The target was the bacterial esterase YqiA.

Target sequence: MLLYIHGFNSSPFSDKAVITARYMAEYHPSLTFHQPQLPNTPKAAMALLQSYVEAAQQANEPLNYIGSSLGGYFASYLAERYGGRAVLVNPAVKPFELFDEFMGPQFNPYTQEHYQVLPEHKREVAEFNTPVIRNPERFLVLLQTGDEVLDYREALHKYHHCQLRIESGGDHSFVGYERYLQTVSQFLHLP

Starting minibinder sequence: MIRLDITFNKKELEEAREVYKEVYEELEDEDLREEAQKMIEVLSRIIKNGGDIEPPEGATLEADDDEDDDEDGERRRRYILIARALR

Here is the predicted structure of the unmutated complex.
Amino acid sequence: MLLYIHGFNSSPFSDKAVITARYMAEYHPSLTFHQPQLPNTPKAAMALLQSYVEAAQQANEPLNYIGSSLGGYFASYLAERYGGRAVLVNPAVKPFELFDEFMGPQFNPYTQEHYQVLPEHKREVAEFNTPVIRNPERFLVLLQTGDEVLDYREALHKYHHCQLRIESGGDHSFVGYERYLQTVSQFLHLP
Amino acid sequence: MIRLDITFNKKELEEAREVYKEVYEELEDEDLREEAQKMIEVLSRIIKNGGDIEPPEGATLEADDDEDDDEDGERRRRYILIARALR
């Protein structure tokens, strides 16, 4: 099973999510692949993600994750708690420190939803923190130094003992992400 | 196993080395501290050699000569740090 986890105010209809789904359908057609639209709160988002992971465990399926930005933060929690292998794409490291900037009214351009980010949501997201990665072999971390939203050095610091692929330049969306899909499928041991 | 596959200019090499210095100071596990120390040493050698790579003892290093100047005219090089002999 592969679970694609999108980022904040994003969707399975984002460019990376669409390219991932197309690649998996073409090259891994027997793979159980999920890319759910996440609920707007961290607690509800994680509960949905955990439901996919627990269903795969009950089916005795291998666990695999791809997480982008905030989805990378969630993927780290899932991989450390449930096992499996994770690929992190420009992952958020301490998203709870950024919550004050996103407090209040929000709009998801993919779902057309208006919603609120509240102080309790900062506490919710902090519950999924993995300050020390105990199973570094589970992680492949893809970074671009030109990321204008997240400082790549924070991810390098947290994931220093994991497998890292760092490119000079690029941006938060991860320019040229499709170039890595074969490397991703090989790291995840996809059938 | 490829542990670190990076494309950096000189400024970014220095930034990465500073991250590994911070990691070294914060870690308590001696094996992880030694690993961070080795990364500091490898990055320092690359910086000293003007971006050219010489493999450290017991490791394999590769450099891609694909030049891609940034806005400051700095040369960007791909570094693949493979610690195969350290396993």

All structures and binding outcomes described here were predicted by computation, and none was measured in an assay.

The first variant, with glutamate in place of Ala16 in the binder's first helix, gave a large predicted loss relative to the starting design. Alanine had only grazed the target's Tyr152 and Leu156, and with glutamate the binder could not be placed reliably on the target. The position probably had too little room for a long, charged side chain.

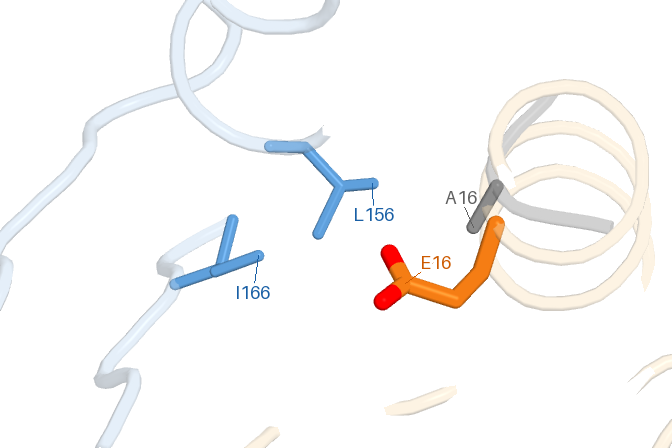
Glutamate (orange) in place of the binder's Ala16 (gray), overlaid on the earlier design's pose, with target residues Leu156 and Ile166 in blue. Only one of the repeated predictions is pictured each time, with dashes for its possible hydrogen bonds; the text counts only contacts that most of the models share.

Asparagine in place of Asp5, in the binder's first strand, was predicted to impair binding. Aspartate had formed a salt bridge with the target's Arg165, against which the neutral amide only packed. Backbone hydrogen bonds were also lost, from this position to target Leu164 and from binder Thr7 to target Ile166 and Ser168, suggesting that the charge pair helped hold the two strands together.

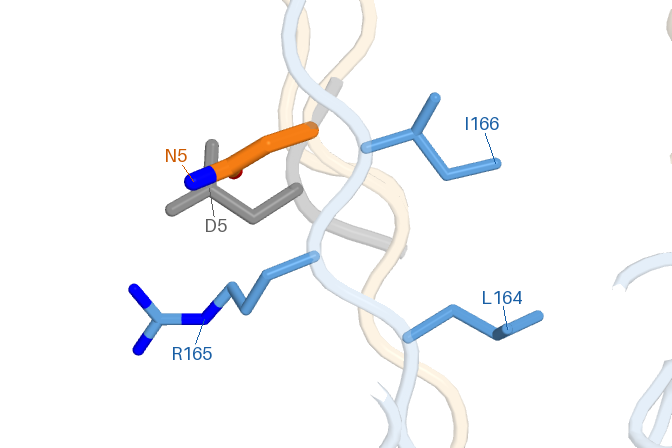
Asparagine in place of the binder's Asp5, with target residues Leu164, Arg165 and Ile166.

With isoleucine in place of Leu81, in the binder's fourth strand, the design ranked better. Neither residue made a lasting contact with the target, so the interface did not explain the gain, although β-branched side chains generally suit strands. This variant became the best design so far, and the mutation was carried forward.

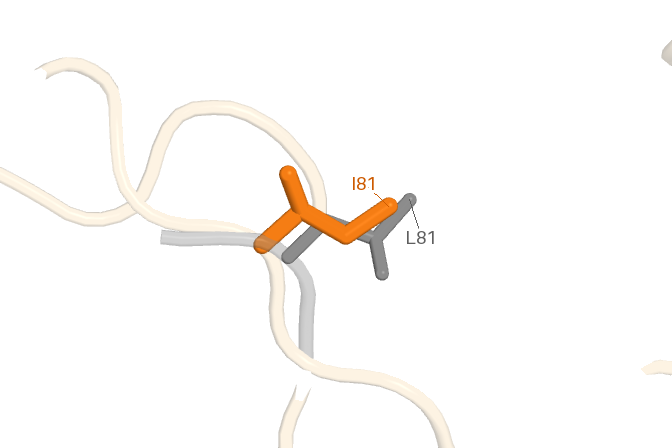
Isoleucine in place of the binder's Leu81, with no target residue near enough to be drawn.

Alanine in place of Glu12, in the binder's first helix, decreased predicted affinity. Glutamate had rested against the target's Thr145 and Ser168 and hydrogen-bonded to both, whereas alanine scarcely reached them. These loop hydroxyls appeared to favor a longer, polar partner, and Glu12 was retained.

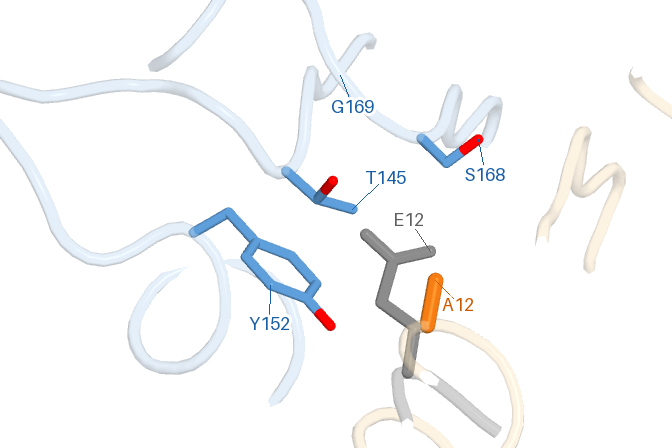
Alanine in place of the binder's Glu12, with target residues Thr145, Tyr152, Ser168 and Gly169.

Lysine in place of Glu15, in the same helix, left the ranking about the same. A hydrogen bond to the target's Tyr152 and packing against its Arg153 gave way to glancing contacts. Since even a charge reversal was tolerated, those interactions probably contributed little. The mutation was not kept.

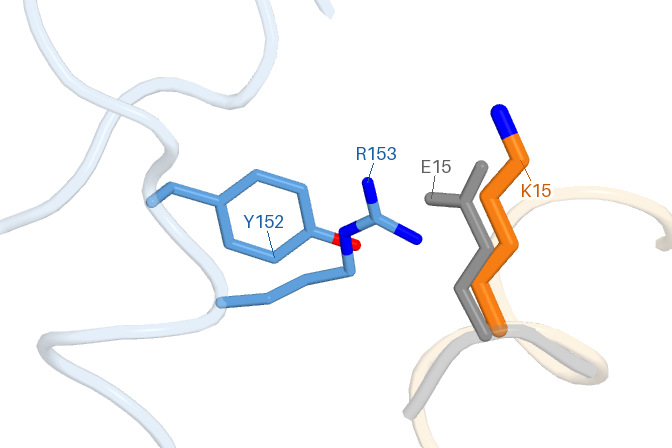
Lysine in place of the binder's Glu15, with target residues Tyr152 and Arg153.

For valine in place of Ala36, in the binder's second helix, the predicted effect was positive. Neither side chain engaged the target steadily, but elsewhere binder Thr7 gained packing against target Glu167, while binder Arg76 lost its packing against target Ser168. The benefit may have been indirect, perhaps through better packing within the binder. Val36 joined Ile81 in the best design so far.

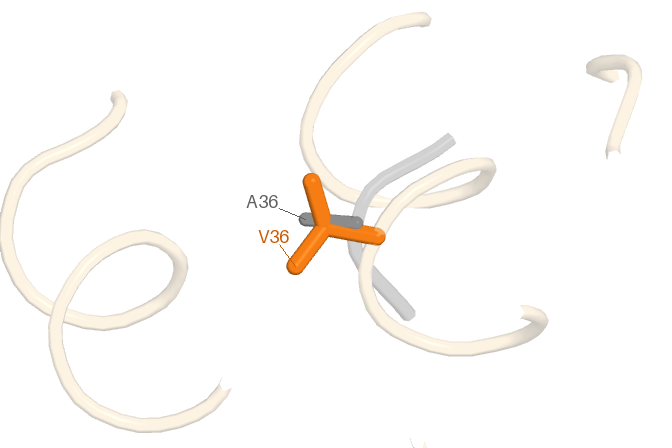
Valine in place of the binder's Ala36, with no target residue near enough to be drawn.

Threonine in place of Tyr20, in the binder's first helix, ranked far worse than the best design so far. Tyrosine had lain against the target's Leu156, whereas threonine made no persistent contact, and binder Glu12 also lost its packing against target Thr145. A small polar residue presumably could not fill the space occupied by the aromatic ring.

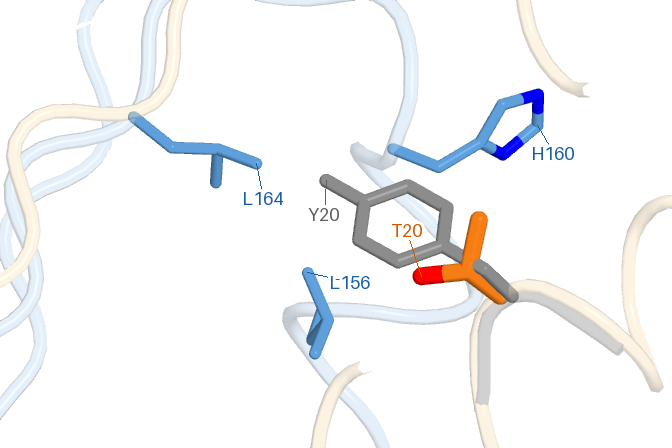
Threonine in place of the binder's Tyr20, with target residues Leu156, His160 and Leu164.

A variant with valine in place of Ile2, in the binder's first strand, showed a predicted loss. Both residues only brushed the target's His160 and His161. Further along the strand, binder Leu4 gained packing against target Ile166 and binder Thr7 lost it against target Glu167, but these shifts offered no clear explanation.

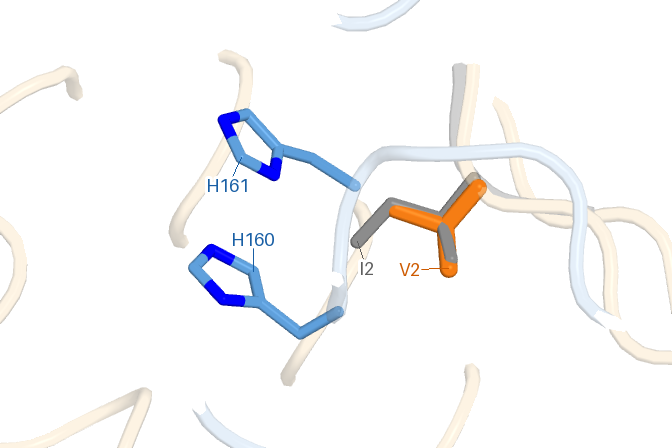
Valine in place of the binder's Ile2, with target residues His160 and His161.

Phenylalanine in place of Leu4, in the same strand, was predicted to impair binding severely. Like leucine, it packed against the target's Leu164, but binder Tyr20 made new contacts with target His160, and binder Arg76 lost its hydrogen bond to the backbone of target Ser168. The bulkier ring may have crowded its neighbors and shifted the binder's seating.

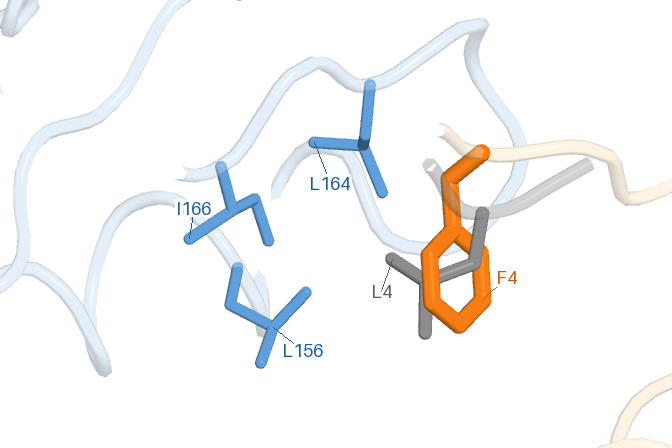
Phenylalanine in place of the binder's Leu4, with target residues Leu156, Leu164 and Ile166.

Aspartate in place of Glu22, in the binder's first helix, had no appreciable predicted effect and was not adopted. Either acid made only marginal contact with the target's His157, so shortening the side chain while preserving its charge probably disturbed little.

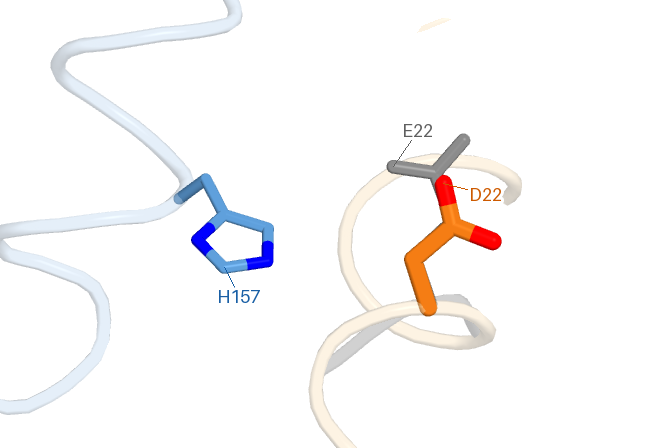
Aspartate in place of the binder's Glu22, with target residue His157.

With leucine in place of Asn9, in the loop after the binder's first strand, predicted affinity decreased sharply. Asparagine had merely skimmed the target's Ser168, yet the variant had no dependable modelled pose. So light a contact did not explain the loss. Asparagine often stabilizes turns and the starts of helices, and it may have done so here.

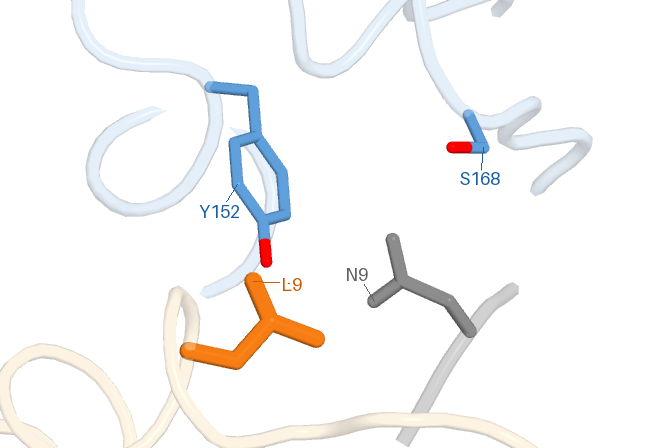
Leucine in place of the binder's Asn9, overlaid on the earlier design's pose, with target residues Tyr152 and Ser168.

Isoleucine in place of Phe8, at the end of the binder's first strand, had a negative predicted effect. Phenylalanine had packed against the target's Thr145 and Ile166; isoleucine kept Ile166 but met Ser168 instead of Thr145. Its shorter, β-branched side chain may have lacked the reach to fill this site.

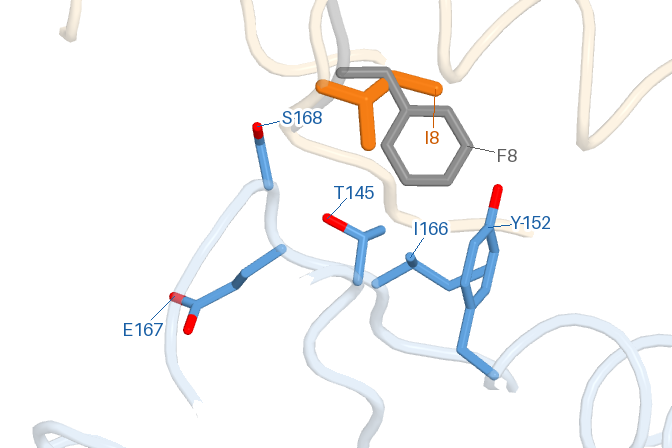
Isoleucine in place of the binder's Phe8, with target residues Thr145, Tyr152, Ile166, Glu167 and Ser168.

The variant with isoleucine in place of Val19, in the binder's first helix, ranked about level with the best design so far and was not kept. Both residues sat against Arg153, Leu156 and His157 on the target's helix, which apparently accommodated the extra carbon without benefiting from it.

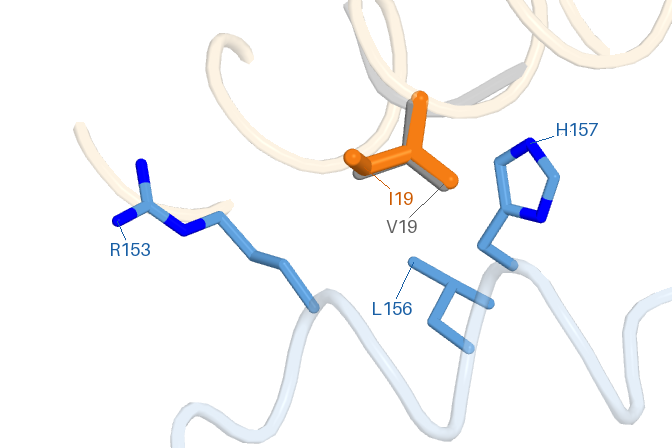
Isoleucine in place of the binder's Val19, with target residues Arg153, Leu156 and His157.

Methionine in place of the binder's Phe8 left predicted affinity essentially unchanged. It preserved the packing against target Ile166 and exchanged target Thr145 for Tyr152. Isoleucine at this position had also lost Thr145, so that contact seemed dispensable, provided that the hydrophobic side chain was long enough to fill the site. Phenylalanine was retained.

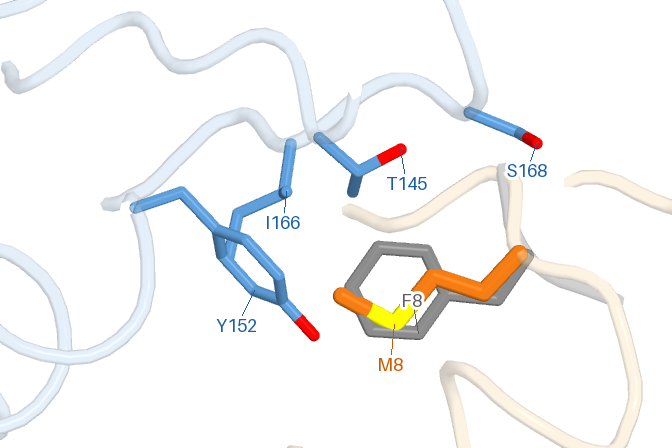
Methionine in place of the binder's Phe8, with target residues Thr145, Tyr152, Ile166 and Ser168.

For threonine in place of Val23, in the binder's first helix, the predicted effect was neutral. Valine had packed against the target's His157 and His160, and threonine kept only the latter contact. Its similar shape probably sufficed beside these polar rings, but the mutation was not carried forward.

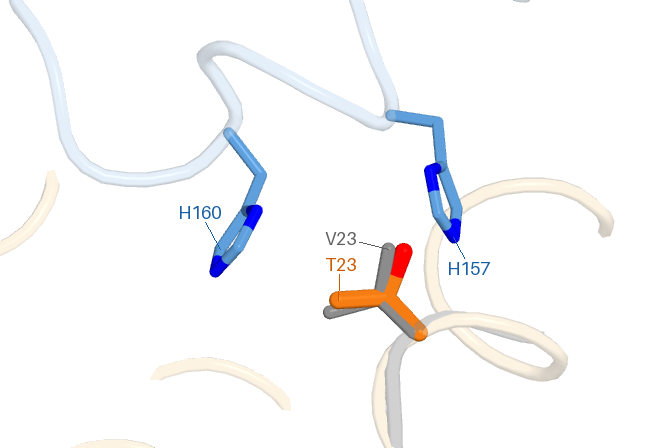
Threonine in place of the binder's Val23, with target residues His157 and His160.

Isoleucine in place of the binder's Tyr20 brought a large predicted loss. Unlike threonine at this position, it still packed against the target's Leu156, so a hydrophobic contact there was evidently not enough. Together, the two variants suggested a need for tyrosine's size or aromatic shape, although neither separated the ring's contribution from that of its hydroxyl.

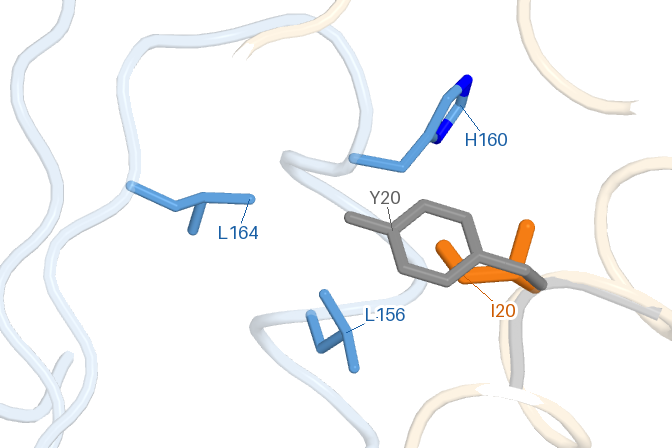
Isoleucine in place of the binder's Tyr20, with target residues Leu156, His160 and Leu164.

Threonine in place of the binder's Ala16 ranked worse. It pressed against the target's Leu156, which alanine had only grazed, while binder Thr7 lost its packing against target Glu167. Taken with the larger loss for glutamate, this pointed to a tight space where a small residue let the helix sit close to the target.

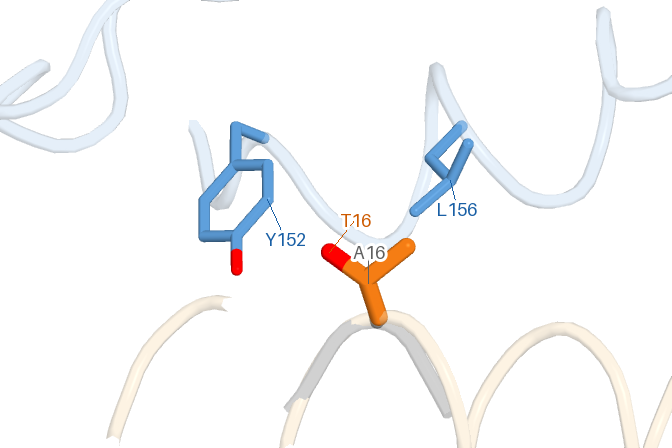
Threonine in place of the binder's Ala16, with target residues Tyr152 and Leu156.

The best design overall carried isoleucine in place of Leu81 and valine in place of Ala36. It ranked far better than the starting design, and its interface was predicted with confidence.

Final minibinder sequence: MIRLDITFNKKELEEAREVYKEVYEELEDEDLREEVQKMIEVLSRIIKNGGDIEPPEGATLEADDDEDDDEDGERRRRYIIIARALR

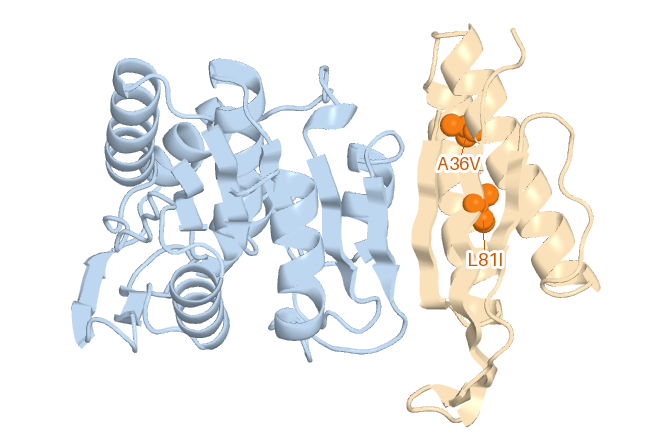
The final complex, with the target in pale blue, the binder in pale orange and the side chains that differ from the start as orange spheres.

Against this target, the predictions favored a binder that paired a strand with the target's Leu164 to Ser168 segment, through the backbones of binder Asp5 and Thr7, and laid a helix across the target's Tyr152, Arg153, Leu156 and His157. On the binder's strand, they favored leucine at position 4, an acid at position 5 facing target Arg165, and a long hydrophobic residue, phenylalanine or methionine, at position 8 against target Ile166. On the binder's helix, they favored glutamate at position 12 to reach target Thr145 and Ser168, a small alanine at position 16, and a large aromatic tyrosine at position 20 against target Leu156.

Binder positions 15, 19, 22 and 23 tolerated the mutations tried, and both predicted gains came from Val36 and Ile81, which had no steady contact with the target and may have acted through the binder's own fold. The changes to avoid in the binder, according to the predictions, were adding bulk at position 4 or 16, removing the acid at position 5 or 12, placing a shorter β-branched residue at position 8 or 20, trimming Ile2 to valine, and putting leucine in place of the loop residue Asn9.